Client: A tryptophan on one strand of ArdR, an antirestriction protein from Pseudomonadota, lies right against the nanobody I want to improve. These are the sequences.

Target: MTQLIEALRATATRWRAGNQEHPGGVVLVWEGEVYGWKNELRDPESERPGTYAVDKAGVVFKAEGGDNYNGAKAWVAVDPDGR

Starting nanobody: QVQLQESGGGLVQAGGSLTLSCAVSGLTSDDYTIGWFRQAPGKEREFVAAIYLKDDDIYYTDSVKGRFTISRDNAKNTVFLQMNSLKPEDTAVYYCAAGQNKRYWYLLSAEEYDYWGQGTQVTVSS

Here is the predicted structure of the unmutated complex.
């Protein structure tokens, strides 16, 4: 979990450095690769379950619930401390 | 009625850059996604990038990640595709399209877009 979170943060940071016209919001990551960005954390149904979103503070969220046809049901914070 | 017109295509050497524009008119709401697709000879149209006009959410296909940037102007009448580090395999007719399905995996399908431009040719020479 900790190594995954660190990798997601690093990936998002690299993307943000090259995409400064899209500040803030969340960077969308699927299978370790950035594929999109939203101006804020919202609309889990627009993403597949298992997608990650990383905000500017480095907080990682996972799209959970639902299915690939209906999209995810919620963004759930990934707790780096295991909580 | 929704109308889309692409411009900015042309011939460029590998490693070069182009900016494509999609002039959009006739939208009755901001609940549209504008997508860029491309079609190389003998291939089906493939998704390149998209922007959701209500929130400016953006999406890219893997093959253009880091090289192409989608954006729109402040008046929100024009969507741009900035293409850098162009390669011969980017050679294609590029289309912009408008649709109302904001789910990412549906944005990959040309069938989810109701309105299409006529296309602009991009040719990248080696």
């Amino acid at each position: 979990m900790t190594q995954l979170i660190e990798a997601l943060r690093a990936t998002a940071t690299r993307w943000r450095a090259g995409n400064q016209e899209h500040p803030g919001g969340v960077v969308l990551v699927w299978e370790g690769e950035v594929y999109g960005w939203k101006n804020e954390l919202r609309d889990p149904e627009s993403e597949r379950p298992g997608t990650y979103a990383v905000d500017k503070a480095g907080v990682v969220f996972k799209a959970e619930g639902g299915d690939n046809y209906n999209g995810a049901k919620a963004w759930v914070a990934v707790d780096p401390d295991g909580r | 009625q929704v109308q889309l017109q692409e411009s900015g295509g042309g011939l460029v050497q590998a490693g070069g850059s182009l900016t494509l524009s999609c002039a959009v008119s006739g939208l009755t709401s901001d609940d549209y996604t504008i997508g860029w697709f491309r079609q190389a000879p003998g291939k089906e149209r493939e998704f390149v990038a998209a922007i959701y006009l209500k929130d400016d959410d953006i999406y890219y296909t893997d093959s253009v990640k880091g090289r192409f940037t989608i954006s729109r102007d402040n008046a929100k009448n024009t969507v741009f595709l900035q293409m850098n580090s162009l390669k011969p395999e980017d050679t294609a007719v590029y289309y912009c399209a408008a649709g109302q399905n904001k789910r990412y995996w549906y944005l990959l399908s040309a069938e989810e877009y109701d309105y299409w431009g006529q296309g602009t040719q991009v040719t990248v020479s080696s």

Consultant: That is the target's W37. The binder's CDR2 region pairs with its strand, while CDR3 lies against S46, E47, R48 and the loop from N68 to G71. Numbering is sequential along each chain, with no antibody scheme. Every structure and binding change here is computed, not measured. Each design is compared with the template, meaning the best design so far.

Client: What do Y59R and Y104S do together? The binder's Y59 rests on the target's L28 and Y35 and hydrogen-bonds to K38 and E47. Its Y104 also touches Y35 and makes a backbone hydrogen bond with S46.

Consultant: This design is predicted to bind more weakly, so the template stays. It cannot be placed reliably on the target. Removing both rings from Y35 may be costly, but neither substitution can be blamed individually.

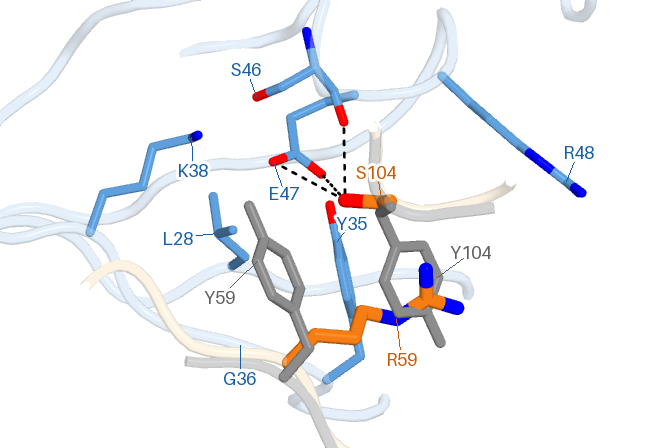
Y59R and Y104S near the target's Y35, K38, S46 and E47, with old side chains gray, new ones orange and target residues blue. The close-ups each come from a single predicted structure, whose polar contacts are dashed; a bond that most other predictions lack is treated as absent in the text.

Client: How about A110P? That CDR3 alanine has no consistent contact with the target.

Consultant: Predicted binding is essentially unchanged. Proline makes no lasting contact either, and the template keeps alanine.

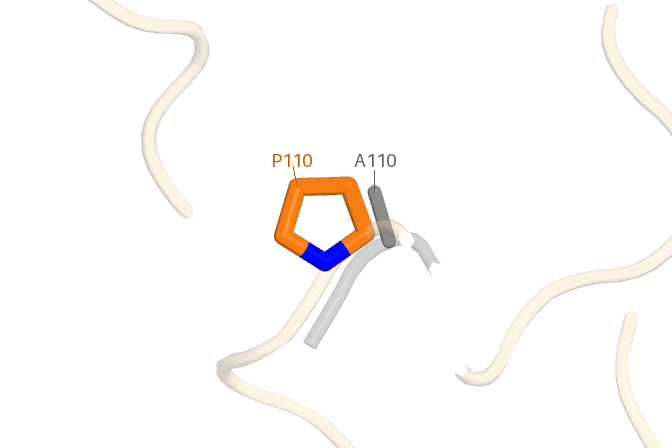
A110P, with no target residue close enough to draw.

Client: And I58V? The binder's I58 sits against the target's W15, H22 and W37, and pairs with the W37 backbone.

Consultant: The modelled interface improves greatly, and this becomes the template. Valine gives up W15 but keeps H22, W37 and the backbone pairing. The binder's Y60 gains a hydrogen bond to H22, while its W105 loses contact with the target's N70. Valine is still branched and suited to a strand, and being shorter may let the chains settle together better.

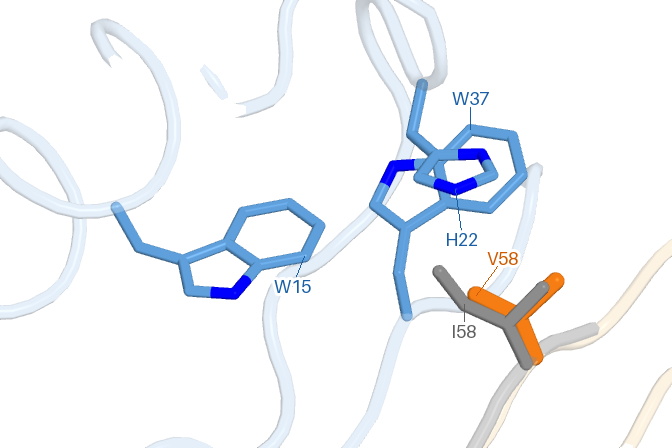
I58V beside the target's W15, H22 and W37.

Client: What about D57I with K102W? The binder's D57 forms salt bridges with the target's K38 and R42, and its K102 with D43 and E45.

Consultant: That pair is expected to hurt badly and is dropped. No dependable bound arrangement emerges. Greasy side chains replace charged ones opposite a highly charged surface, a plausible cause, though this design cannot apportion the loss.

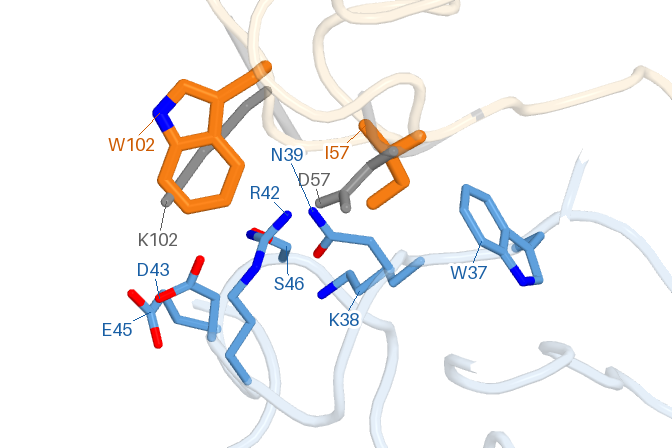
D57I and K102W with the target's K38, R42, D43 and E45.

Client: Take K102P with Y106F. The binder's K102 has those salt bridges, and its Y106 only grazes the target's Y69.

Consultant: This underperforms in silico and is not kept. P102 merely brushes the target's S46, while F106 settles against Y69. The missing salt bridges or the missing hydroxyl could matter, and the contacts do not say which.

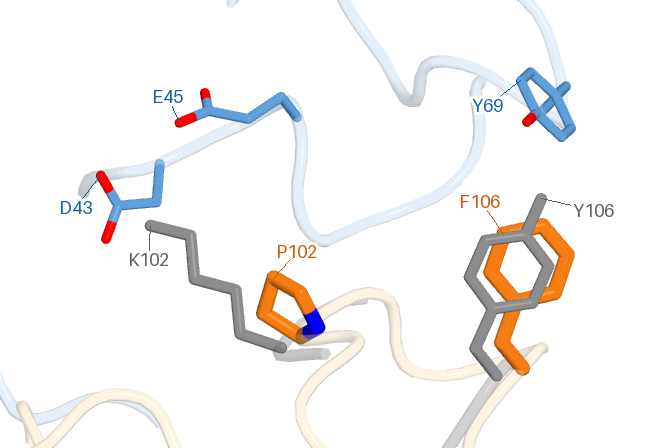
K102P and Y106F near the target's D43, E45 and Y69.

Client: How do D55Q and R103Y fare? The binder's D55 has a salt bridge with the target's R42 and a backbone hydrogen bond to N39, and lies near the like-charged D43. Its R103 hydrogen-bonds to the backbone of Y69 and touches N70.

Consultant: They are predicted to diminish binding, so the template stands. Q55 keeps the N39 bond and trades the salt bridge for hydrogen bonds to R42. Y103 leaves Y69 for the target's E45 and S46. Losing that hold on the loop may contribute, but the effects are entangled.

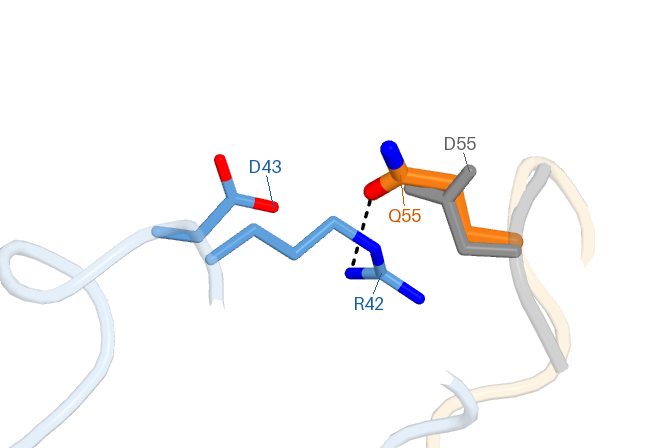
D55Q beside the target's R42 and D43.

Client: Suppose K102P comes with Y104S. The binder's K102 still pairs with the target's D43 and E45, and its Y104 meets Y35 and the S46 backbone.

Consultant: This design is predicted to bind more tightly, and both substitutions enter the template. S104 keeps the backbone bond and adds hydrogen bonds to the target's E47 and the S46 backbone, while P102 hardly reaches S46. The binder's Y59 loses L28 and K38, and its D62 nears the like-charged E33. A small hydroxyl side chain may fit this polar spot well, but each substitution has also appeared in a losing pair, so credit is unsettled.

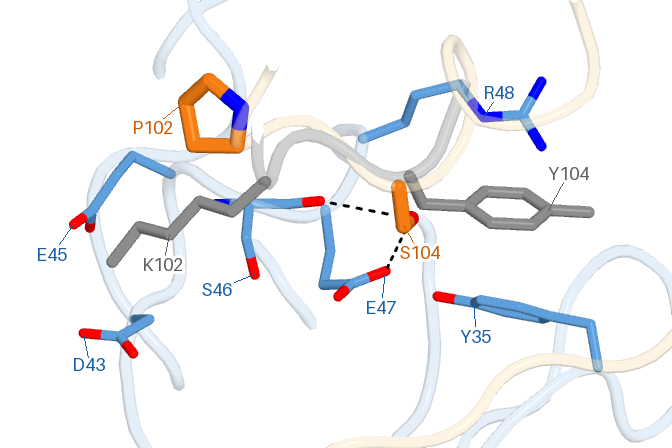
Y104S and K102P with the target's Y35, D43, E45, S46 and E47.

Client: What about R103F alone? The binder's R103 now lies against the target's Y69 and hydrogen-bonds to its backbone.

Consultant: It performs about equally in silico, and arginine stays. F103 rests on the target's E45 and N70, and the binder's W105 loses its hydrogen bond to the N68 backbone. The ring's packing may offset the lost bonds.

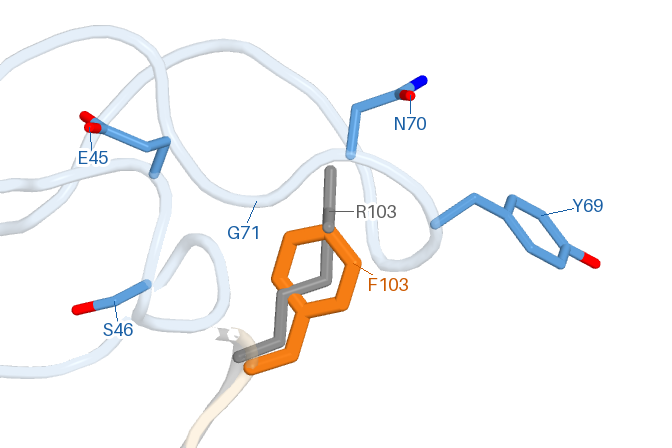
R103F among the target's E45, S46, Y69 and N70.

Client: And Y59W with R103Y? The binder's Y59 touches the target's Y35 and hydrogen-bonds to E47, while its R103 holds Y69.

Consultant: The modelled interface deteriorates sharply, and neither is adopted. W59 keeps Y35 but loses the E47 bond, and Y103 touches only E45. The binder's D57 does gain a bond to the target's N39 backbone. Tryptophan may be too bulky here and lacks tyrosine's hydroxyl, though R103Y could share the blame.

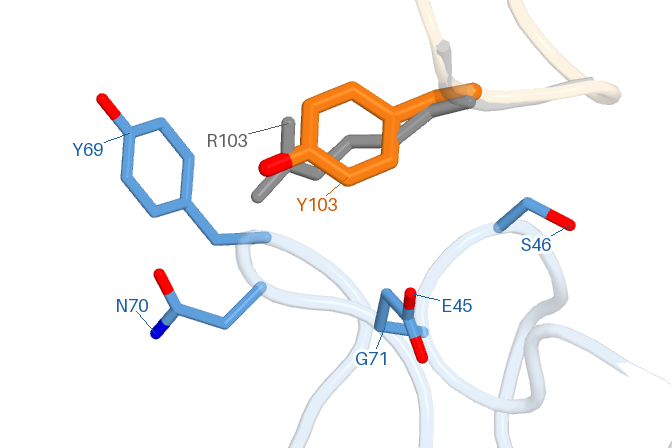
R103Y near the target's E45, S46 and Y69.

Client: What happens with V58R? The binder's V58 nestles against the target's H22 and W37 and pairs with the W37 backbone.

Consultant: Predicted binding is far weaker, so valine remains. R58 keeps those same contacts. The binder's D55 even gains a backbone bond to the target's R42, and its K65 reaches W15. The contacts do not explain the loss, although a long, charged side chain may be hard to accommodate among these rings.

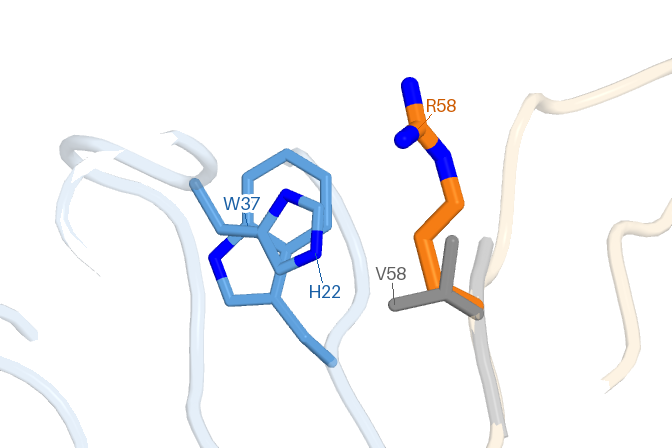
V58R beside the target's H22 and W37.

Client: How about Y106H? The binder's Y106 just skims the target's N68 and Y69.

Consultant: It is expected to make little difference and is not carried forward. Histidine has no persistent target contact, suggesting that this position contributes little in this template.

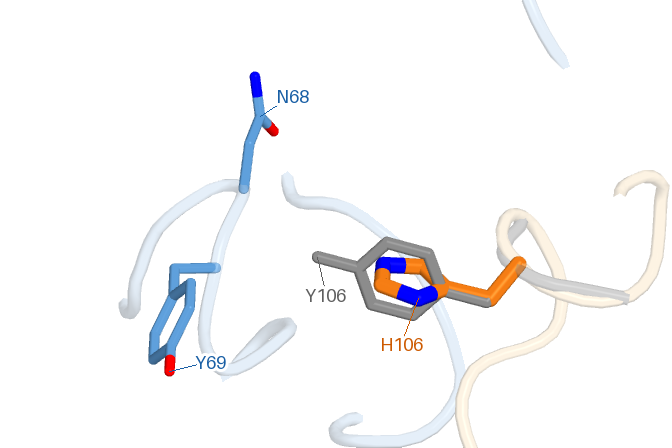
Y106H near the target's N68 and Y69.

Client: And P102Q? The binder's proline only brushes the target's S46.

Consultant: The modelled interface holds level, and proline stays. Glutamine touches S46 just as lightly, so proline's rigidity seems unnecessary.

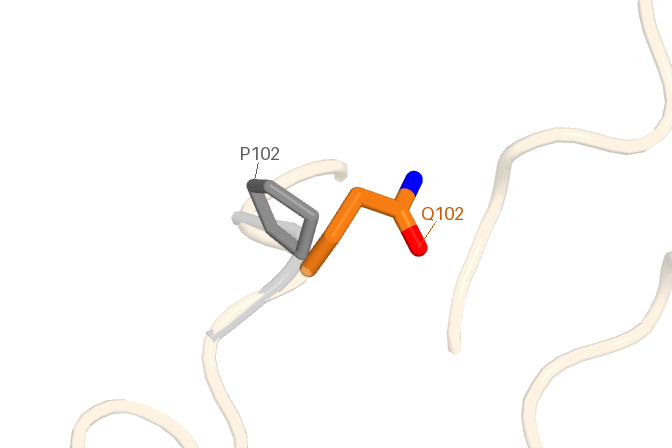
P102Q, with no target residue near enough to show.

Client: What does R103I do to a design in which the binder's R103 touches the target's Y69 and bonds to its backbone?

Consultant: It is predicted to diminish binding and is set aside. Isoleucine only grazes the target's E45, S46 and Y69 to G71. The binder's W105 also loses S46, G71 and its N68 bond. Isoleucine probably supplies neither arginine's hydrogen bond nor phenylalanine's broad packing face.

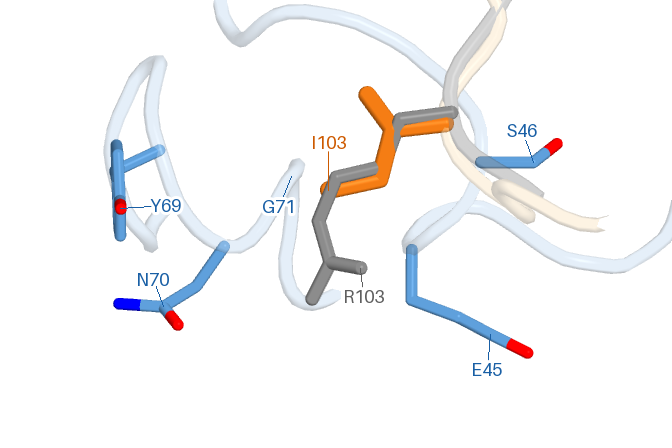
R103I among the target's E45, S46, Y69, N70 and G71.

Client: What about D55Y? The binder's D55 lies against the target's R42 in a salt bridge, bonds through its backbone to N39, and sits near D43.

Consultant: This outperforms in silico and becomes the template. Y55 keeps the N39 bond and the packing on R42. The binder's D57 gains a bond to the N39 backbone, and its Y59 regains the bond to the target's K38. Aromatic rings sit well against arginine, and removing a negative charge near D43 may help repay the lost salt bridge.

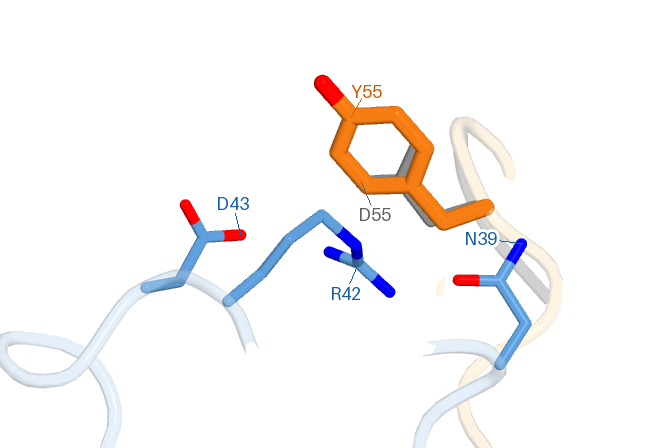
D55Y with the target's N39, R42 and D43.

Client: Suppose V58I restores the original residue, where the binder's valine touches the target's H22 and W37.

Consultant: That is expected to hurt, and valine is retained. Isoleucine keeps those contacts and the backbone pairing, and reaches the target's W15 again. Valine thus leads in both backgrounds, suggesting that fit matters more here than an added contact.

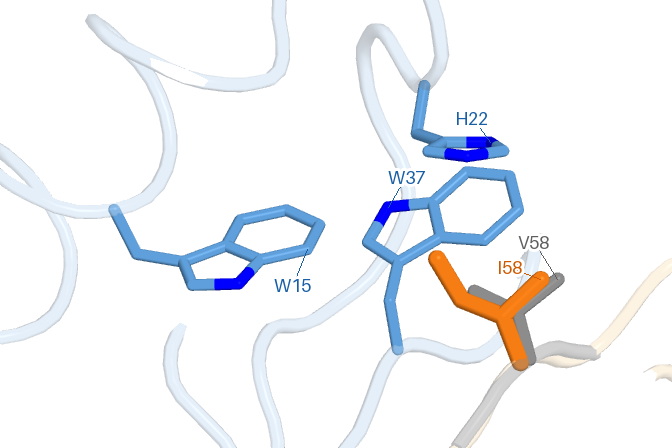
V58I beside the target's W15, H22 and W37.

Client: And R103E? The binder's arginine donates a hydrogen bond to the target's Y69 backbone.

Consultant: This design underperforms heavily in silico and is discarded. Glutamate loses that bond and scarcely touches the target's E45 and S46. Its negative charge is probably unwelcome so near E45.

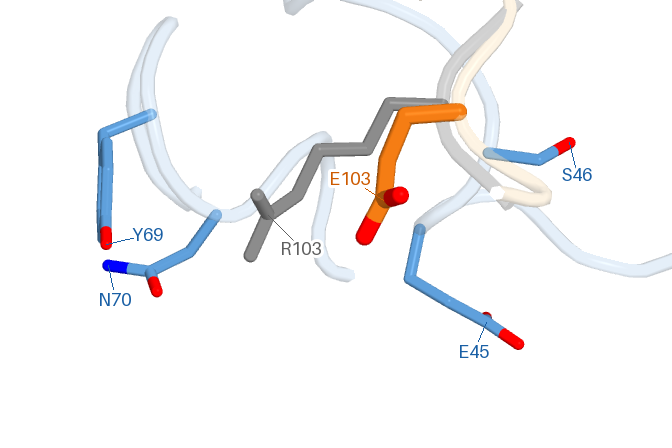
R103E near the target's E45, S46 and Y69.

Client: What about P102K, returning lysine where the binder's proline grazes the target's S46?

Consultant: Predicted binding is about the same, so the template keeps proline. Lysine also just grazes S46, without recovering its earlier salt bridges. Since proline, glutamine and lysine perform alike alongside S104, the earlier paired gain probably owes more to Y104S.

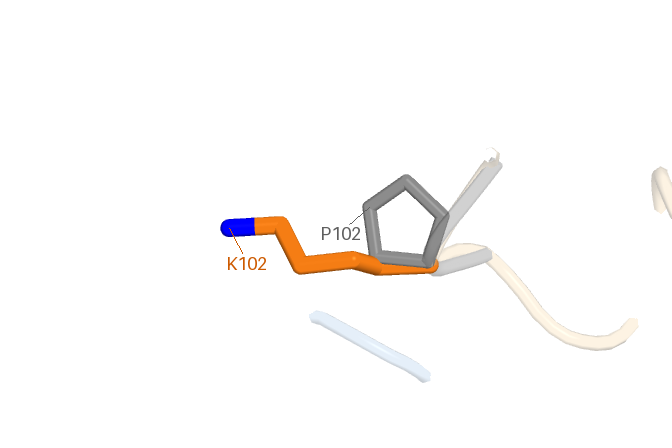
P102K, with no target residue within drawing range.

Client: How does D57G fare? The binder's D57 lies against the target's K38, forms salt bridges with K38 and R42, and bonds to the N39 backbone, with D43 nearby.

Consultant: It is predicted to bind much more weakly and is rejected. Glycine makes only glancing contact with the target's W37 and K38. The binder's Y55 picks up K38, D43 and S46, but its Y59 loses the K38 bond. The aspartate likely anchors this positive patch, and glycine may also loosen the strand.

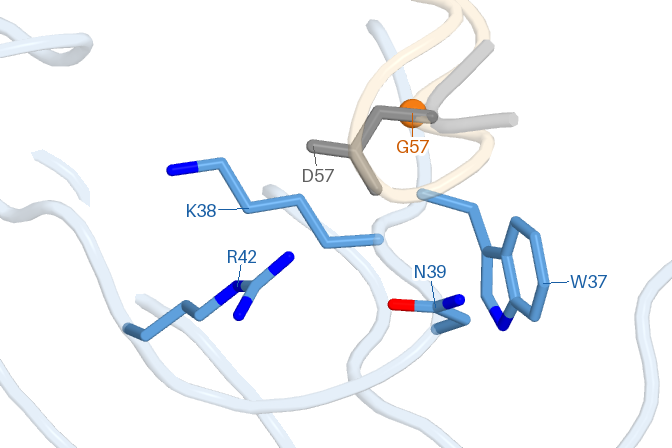
D57G with the target's W37, K38, N39 and R42.

Client: Which design is best overall?

Consultant: The one carrying D55Y, I58V, K102P and Y104S. It is predicted to bind far more tightly than the starting nanobody, with a confidently modelled interface.

Its sequence: QVQLQESGGGLVQAGGSLTLSCAVSGLTSDDYTIGWFRQAPGKEREFVAAIYLKYDDVYYTDSVKGRFTISRDNAKNTVFLQMNSLKPEDTAVYYCAAGQNPRSWYLLSAEEYDYWGQGTQVTVSS

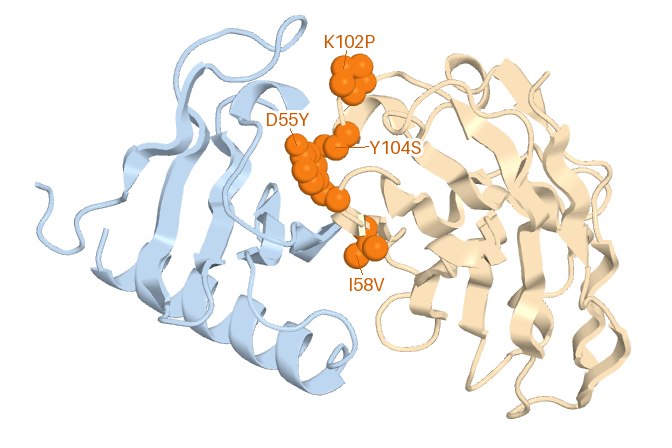
The whole final complex, with the target pale blue, the binder pale orange and side chains that differ from the start as orange spheres.

Client: So what does this target want from a binder?

Consultant: The predictions favor backbone pairing from the binder's positions 58 and 60 to the target's W37 and Y35, with a compact valine at 58. They favor aspartate at binder position 57 for the target's K38 and R42, tyrosine at 55 against R42, and tyrosine at 59 against Y35, though 59 changes only in paired substitutions.

In CDR3, they favor arginine at 103 for the target's Y69 backbone, with phenylalanine tolerated, and probably serine at 104 for S46 and E47. The binder's W105 spans the target's S46 to R48, N68 and G71, and its K65 pairs with E33, but neither is tested by substitution. Binder positions 102, 106 and 110 look tolerant of the single substitutions tried.

The predictions argue against removing the binder's acid at 57, placing anything longer than valine at 58, or putting isoleucine or, above all, a negative charge at 103.